Minibinder variants against the Ribonuclease 3 DRBM domain

The target is the DRBM domain of Ribonuclease 3 from Pseudomonas putida.

Target sequence: DPKTRLQEFLQSRSCELPRYEVVDIQGEPHCRTFFVECEVVLLNNKSRGQGVSRRIAEQVAAASALIALGV

Starting binder sequence: SLSGVVERAKELMREAVAADTLLEKARRALGVLKFLQAKAGESPKMKAVMDEYRGNIKEAGAGAETDPEIAQELVDLAKVAIRRLQ

In silico complex, binder last:
């Protein structure tokens, strides 16, 4: 679970938790794509993810953040 | 002006997210979206953004009272609309 792994990593470094923000929603009501940004204090740039639900988009963004952190 | 409307929408949205329950947050978020829809004629950008979300606003507004996931989507739509207009 990328969100859990990212949270545990940041807590182990005594850092604040990641912040997630839905930055766009596209498509028809029954076929939506959510676009999410994940802000991590240790990274200069926000990580991004997208998915068919807010939860999925957040997981993708967290996975991207873990890659950027080298974790 | 667009920037004035956006600043007012941001104020209303802060009050919406301060609500105690997800349902009340969604009700207030719908109010923000309705405010933006009413002001959409003030700029072509605002009209385009609000037109893009019209179907999503209508469906989420109809379902938010009975489905917490739809209520959350309504809150998200309001935040996204404001972000697009900034």

Nothing here rests on a measurement; every structure and every effect on binding is predicted.

Design 1. Asn56→Arg, in the binder's third helix, is predicted to make it less potent at binding than the starting design. Asn56 hydrogen-bonds to the backbone of target Gly27 and to target Arg32, and rests against both that arginine and target Pro29. The mutant cannot be placed reliably on the target, so its contacts are unknown. A long, positive side chain plausibly fits poorly beside another arginine. Asn56 stays.

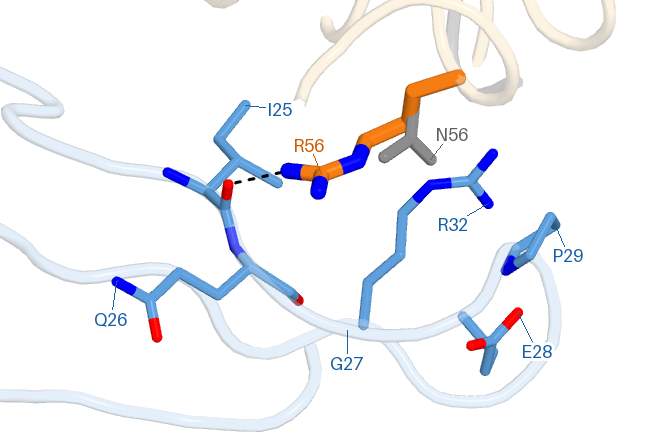
Asn56→Arg beside target residues Ile25 to Pro29 and Arg32, with the old side chain in gray, the new one in orange and the target's residues in blue. Dashes in these pictures mark polar contacts in a single prediction; the discussion ignores those that don't recur across predictions.

Design 2. With Asn56→Trp applied to the starting design, predicted binding is reduced. Again no dependable bound arrangement emerges. Tryptophan is uncharged, so charge alone cannot account for both results at this position. More likely, neither large side chain can stand in for a compact amide that both donates and accepts hydrogen bonds. The mutation is dropped.

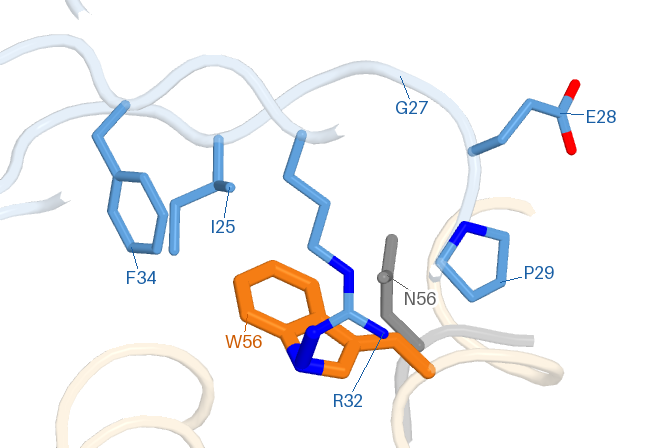
Asn56→Trp with target Ile25, Gly27, Glu28, Pro29, Arg32 and Phe34.

Design 3. The Val80→Met variant is expected to associate with the target less readily than the starting design. Val80, on the binder's fourth helix, lies against the target strand at Val22, Val23 and Asp24. The methionine version gives no trustworthy complex to inspect, but a short, branched side chain may let helix and strand approach more closely than a long one does. Val80 is retained.

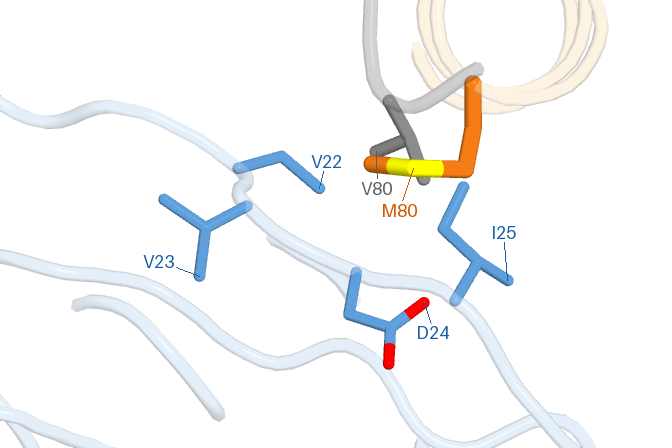
Val80→Met alongside target Val22, Val23, Asp24 and Ile25.

Design 4. Glu73→Asp, in the fourth helix, is predicted to render the binder more potent than the starting design. Glu73 forms a salt bridge with target Arg32 and touches target Phe34. Aspartate, shorter by one methylene, pairs with both Arg32 and Arg54 of the target, and binder Glu69 also gains a salt bridge to Arg54. The charge is unchanged, so the benefit probably comes from where the carboxylate sits. This becomes the best design so far.

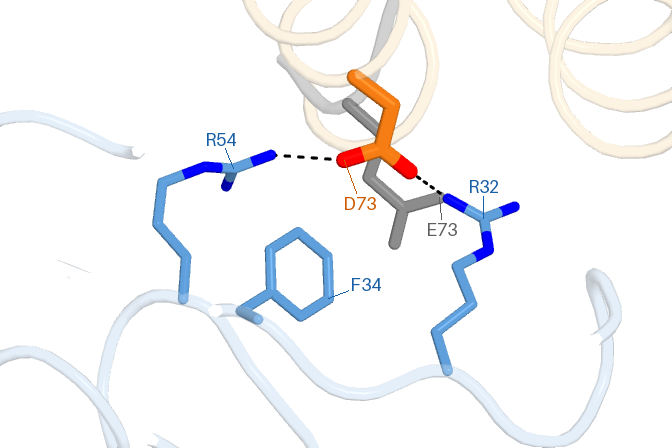
Glu73→Asp with target Arg32, Phe34 and Arg54.

Design 5. With Tyr53→His added, modelled binding stays about level with the best design so far. Tyr53, on the binder's third helix, hydrogen-bonds to target Asp24, whereas histidine only grazes target Asp24 and Ile25. Giving up the hydrogen bond at no clear cost suggests that it contributes little overall. The histidine is not carried forward.

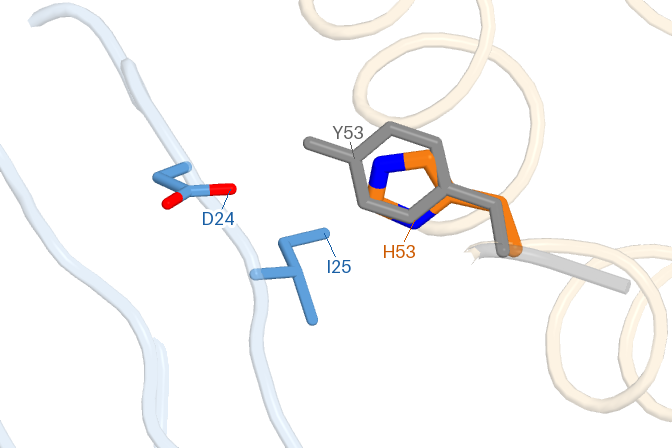
Tyr53→His near target Asp24 and Ile25.

Design 6. The Leu77→Trp variant is predicted to associate far less readily than the best design so far. Leu77, on the binder's fourth helix, makes a hydrophobic contact with target Ile25. With tryptophan, the binder's position on the target becomes uncertain. Both side chains are hydrophobic, so the likely trouble is a broad, rigid indole in a space suited to leucine. Leu77 stays.

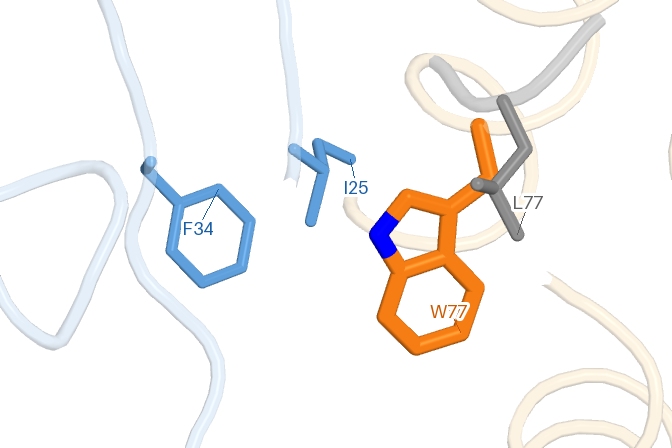
Leu77→Trp with target Ile25 and Phe34.

Design 7. Ala60→Met, in the third helix, is computed to give a more potent binder than the best design so far. Alanine makes no lasting contact with the target, while methionine reaches target Arg32. Its flexible, nonpolar chain may suit the hydrocarbon stretch of the arginine. That apparently outweighs the loss of binder Asp73's salt bridge to Arg32 and of binder Arg83's contact with target Val23. Met60 is carried forward with Asp73.

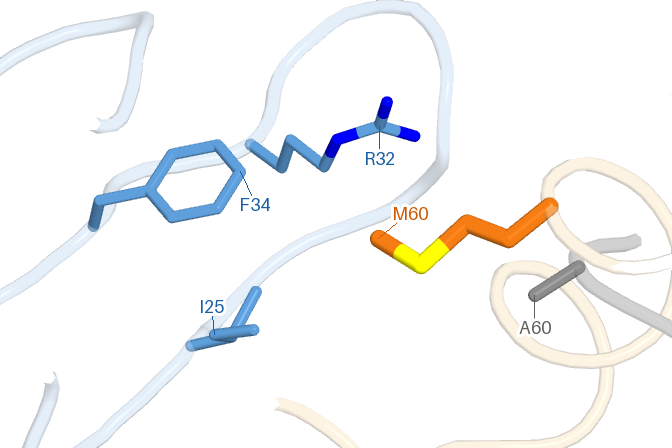
Ala60→Met with target Ile25, Arg32 and Phe34.

Design 8. With Gln72→Ser in the fourth helix, predicted binding falls below that of the best design so far. Gln72 leans against target Arg54, which the shorter serine hardly reaches. Binder Glu69 also loses its salt bridge to Arg54, although binder Arg83 regains contact with target Val23. The glutamine may help hold Arg54 where the binder's acidic residues can pair with it, and it is kept.

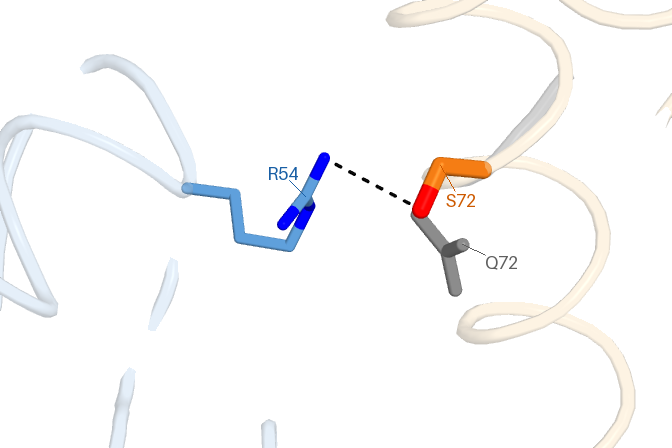
Gln72→Ser next to target Arg54.

Design 9. The Tyr53→Phe variant is expected to associate more readily than the best design so far. Removing the hydroxyl ends the hydrogen bond to target Asp24, and the ring only brushes target Ile25. Target Val23 meanwhile gains contact with binder Arg83 and loses it with binder Val80. These contacts do not really explain the improvement. Histidine also gives up the hydrogen bond but brings no benefit, so a less polar ring may be what helps. Phe53 joins Met60 and Asp73.

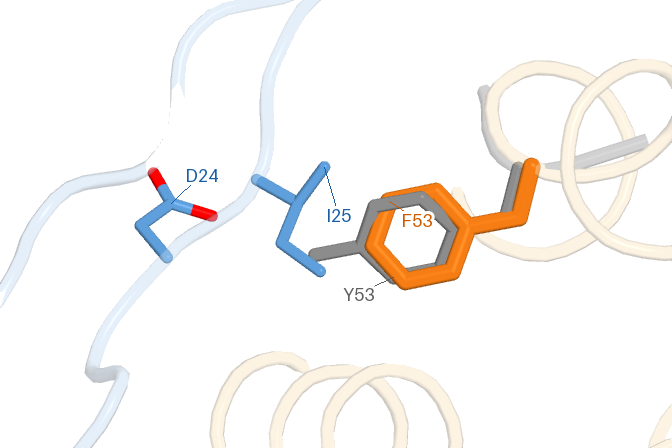
Tyr53→Phe near target Asp24 and Ile25.

Design 10. Asn56→Trp, now in the binder carrying those three mutations, is predicted to make it far less potent than the best design so far. Tryptophan spreads over target residues Ile25 to Pro29 and Arg32, and hydrogen-bonds to the backbone of target Glu28. However, the asparagine's hydrogen bonds to target Gly27 and Arg32 are gone, binder Glu59 leaves target Pro29, and binder Leu77 leaves target Ile25. The ring seems to win its broad footprint by disturbing the fit around it. Asn56 stays.

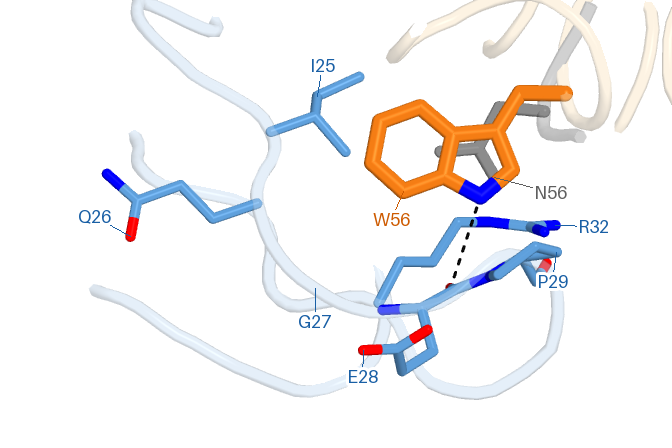
Asn56→Trp with target Ile25, Gln26, Gly27, Glu28, Pro29 and Arg32.

Design 11. With Arg83→Tyr applied, modelled binding is sharply reduced from the best design so far. Arg83, near the end of the binder's fourth helix, forms a salt bridge with target Glu21 and lies against target Val23. Tyrosine keeps no consistent hold on the target, and binder Val80 loses contact with target Val22. A neutral ring probably cannot replace arginine's combination of reach and positive charge. The mutation is discarded.

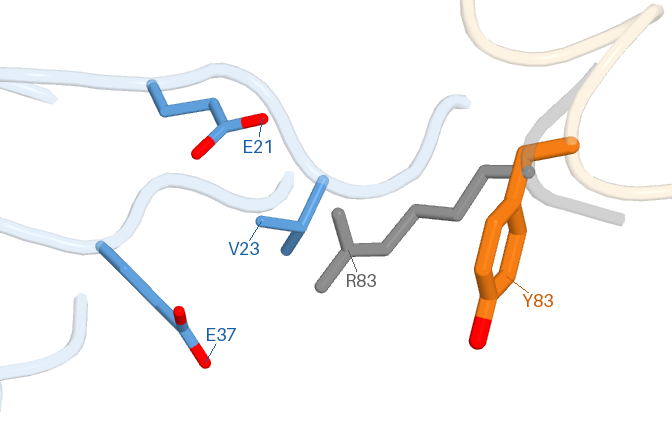
Arg83→Tyr with target Glu21, Val23 and Glu37.

Design 12. The Met60→Trp variant is predicted to associate less readily than the best design so far. Tryptophan keeps the contact with target Arg32 and adds target Phe34, while binder Val80 picks up target Ile25. In exchange, binder Asn56 loses its hydrogen bond to the target Gly27 backbone, and binder Glu59 and Asp73 lose their salt bridges to target Arg32 and Arg54, respectively. The added bulk appears to cost more in polar pairing than it returns in packing, and Met60 is retained.

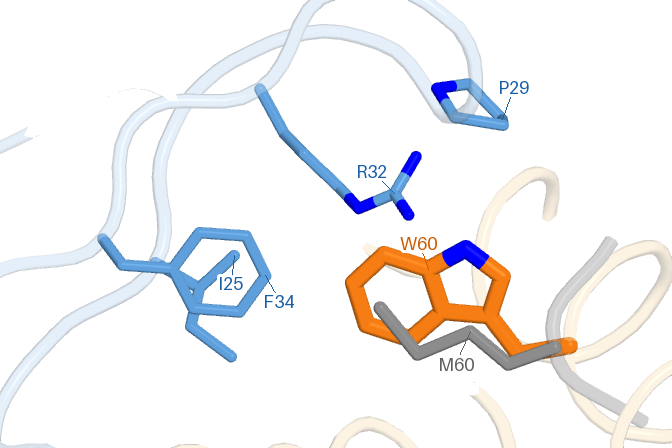
Met60→Trp with target Ile25, Pro29, Arg32 and Phe34.

Design 13. Met60→Ala, a return to the starting residue, is computed to leave the binder much less potent than the best design so far. Position 60 no longer reaches target Arg32, which also loses its hydrogen bond with binder Asn56 and its salt bridge with binder Glu59. Binder Asp73 recovers its bridge to Arg32 but parts from target Phe34. Methionine may therefore help position the arginine for its other partners, with alanine too small and tryptophan too bulky for the job. Met60 stays.

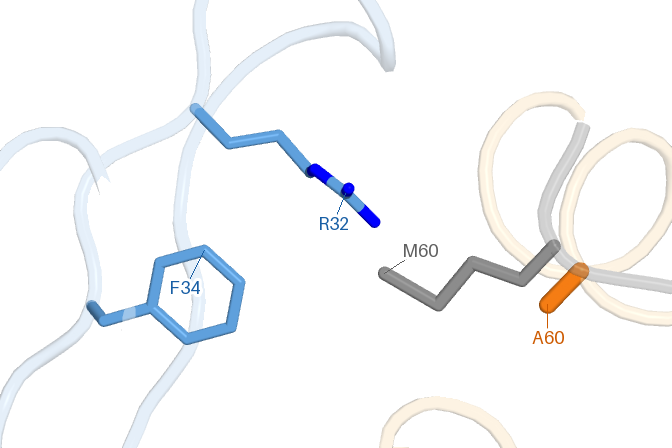
Met60→Ala beside target Arg32 and Phe34.

Design 14. With the reversion Asp73→Glu, predicted binding drops far below that of the best design so far. Either side chain touches target Phe34, but aspartate pairs here with target Arg54 and glutamate with target Arg32. Binder Glu69 loses its bridge to Arg54 too, and binder Val80 trades target Val22 for Ile25. Together with design 4, this suggests that the shorter acid is valuable mainly for engaging Arg54. Asp73 is kept.

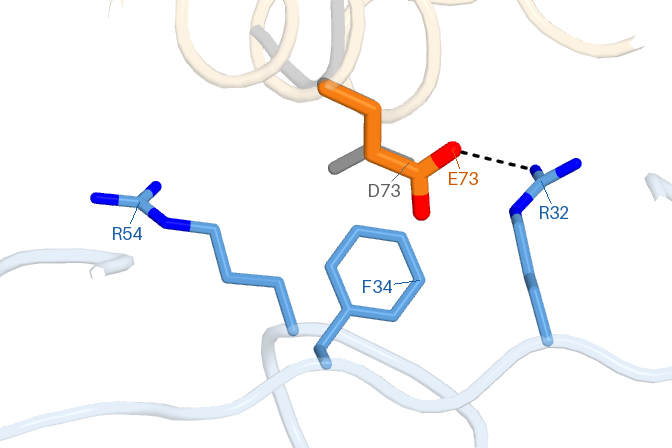
Asp73→Glu with target Arg32, Phe34 and Arg54.

Design 15. The Asp20→Glu variant is expected to associate about as readily as the best design so far. Position 20 lies in a binder loop, and neither side chain makes a persistent contact with the target. A swap that preserves charge away from the interface has little obvious means of affecting binding. The binder keeps Asp20.

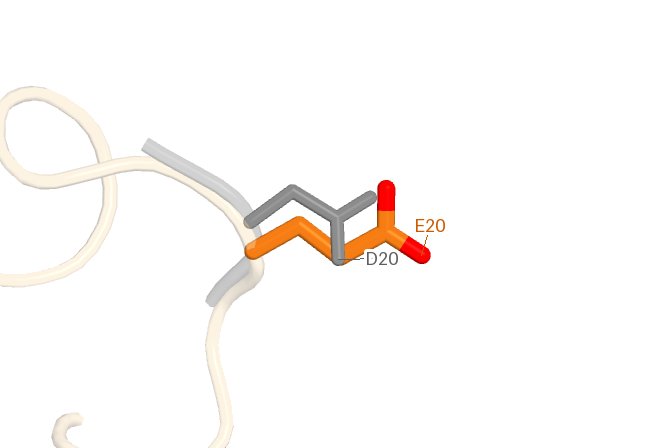
Asp20→Glu on the binder, with no target residue close enough to be drawn.

Design 16. Glu69→Trp, in the fourth helix, is predicted to render the binder less potent than the best design so far. Glu69 forms salt bridges with Arg54 and Arg55 on a target helix. Tryptophan lies against the same arginines, and binder Val80 gains contact with target Ile25, but the charge pairing is lost. An indole can stack well on arginine, yet this positive patch seems to prefer an acid. Glu69 stays.

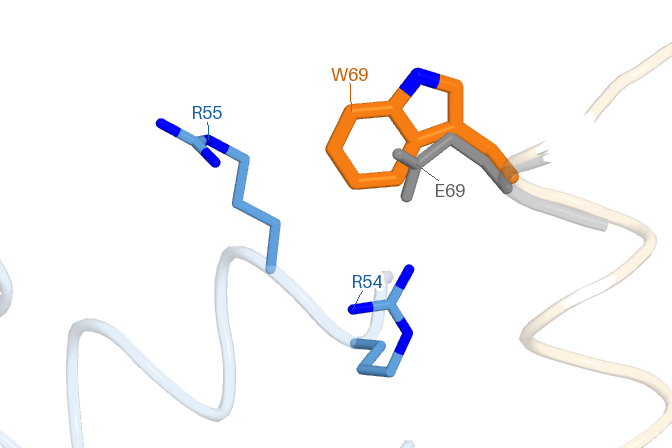
Glu69→Trp next to target Arg54 and Arg55.

Design 17. With Glu59→Asp in the third helix, modelled binding is maintained at roughly the level of the best design so far. Both acids touch target Pro29 and form a salt bridge with target Arg32. Unlike at position 73, shortening the side chain leaves its partners unchanged, which probably explains the tolerance. Glu59 remains in place.

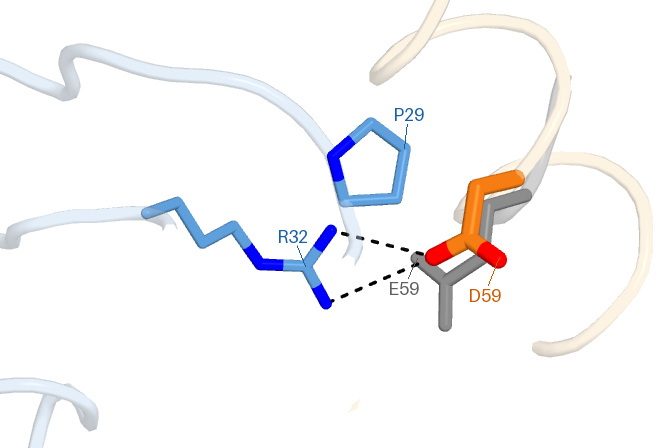
Glu59→Asp with target Pro29 and Arg32.

Design 18. The Asp76→Phe variant is predicted to associate far less readily than the best design so far. Asp76, on the binder's fourth helix, sits against target Val22 and forms a salt bridge with target Arg54. The mutant yields no reliable bound structure. A hydrophobic ring might look like a good partner for the valine, but the lost charge, the extra bulk or both presumably count for more. Asp76 is retained.

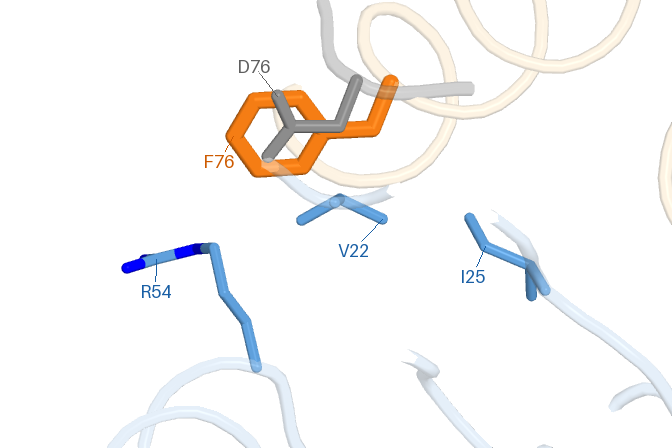
Asp76→Phe with target Val22, Ile25 and Arg54.

Design 19. Arg83→Trp is computed to make the binder far less potent than the best design so far. The arginine's salt bridge to target Glu21 and its contact with target Val23 disappear, and tryptophan finds no stable partner on the target. Tyrosine behaves similarly in design 11, which supports the inference that this site calls for a long, positive side chain. Arg83 stays.

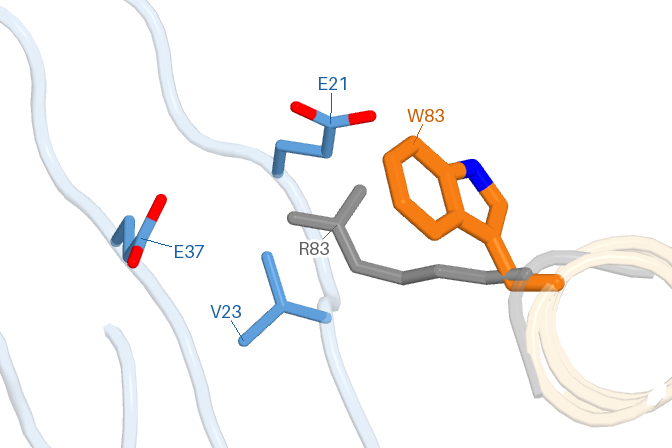
Arg83→Trp with target Glu21, Val23 and Glu37.

The best design overall is design 9, which carries Tyr53→Phe/Ala60→Met/Glu73→Asp relative to the start. It is predicted to bind far better than the starting design, and its interface is modelled with confidence.

Final binder sequence: SLSGVVERAKELMREAVAADTLLEKARRALGVLKFLQAKAGESPKMKAVMDEFRGNIKEMGAGAETDPEIAQDLVDLAKVAIRRLQ

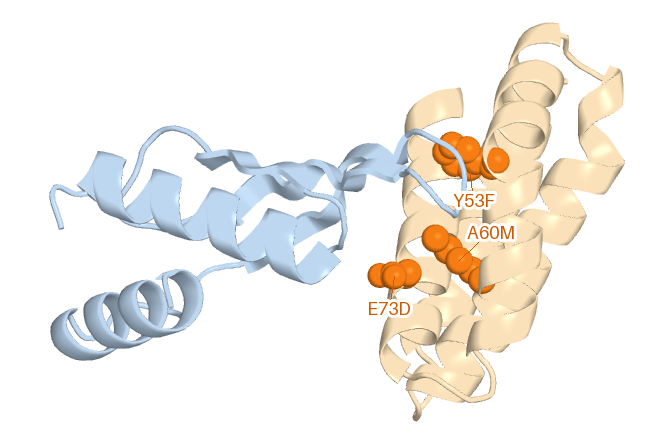
The whole final complex, with the target in pale blue, the binder in pale orange and the side chains of Tyr53→Phe/Ala60→Met/Glu73→Asp as orange spheres.

Along the binder's fourth helix, the predictions favor matching the target's charges. Binder Glu69, Asp73 and Asp76 gather around target Arg54, with Gln72 alongside and Glu69 also reaching target Arg55. Length matters at position 73, where aspartate is preferred to glutamate. Farther along, the modestly sized hydrophobic residues Leu77 and Val80 cover the target strand from Val22 to Ile25. The helix then turns positive: binder Arg83 pairs with target Glu21, and binder Arg84, which is not varied here, pairs with target Asp24 and hydrogen-bonds to the backbone of target Ile25.

On the third helix, the predictions favor a close fit around target Arg32 and the loop from Gly27 to Pro29. That means a compact hydrogen-bonding asparagine at binder position 56, an acid of either length at 59 and a flexible methionine at 60. At binder position 53, phenylalanine is preferred even though it makes little contact.

The predictions argue against shrinking binder positions 60 or 72, enlarging 56, 77 or 80, and putting aromatic rings at 60, 69, 76 or 83. Even where a large ring touches more of this target, predicted binding is better with the side chain that leaves the surrounding salt bridges and hydrogen bonds in place.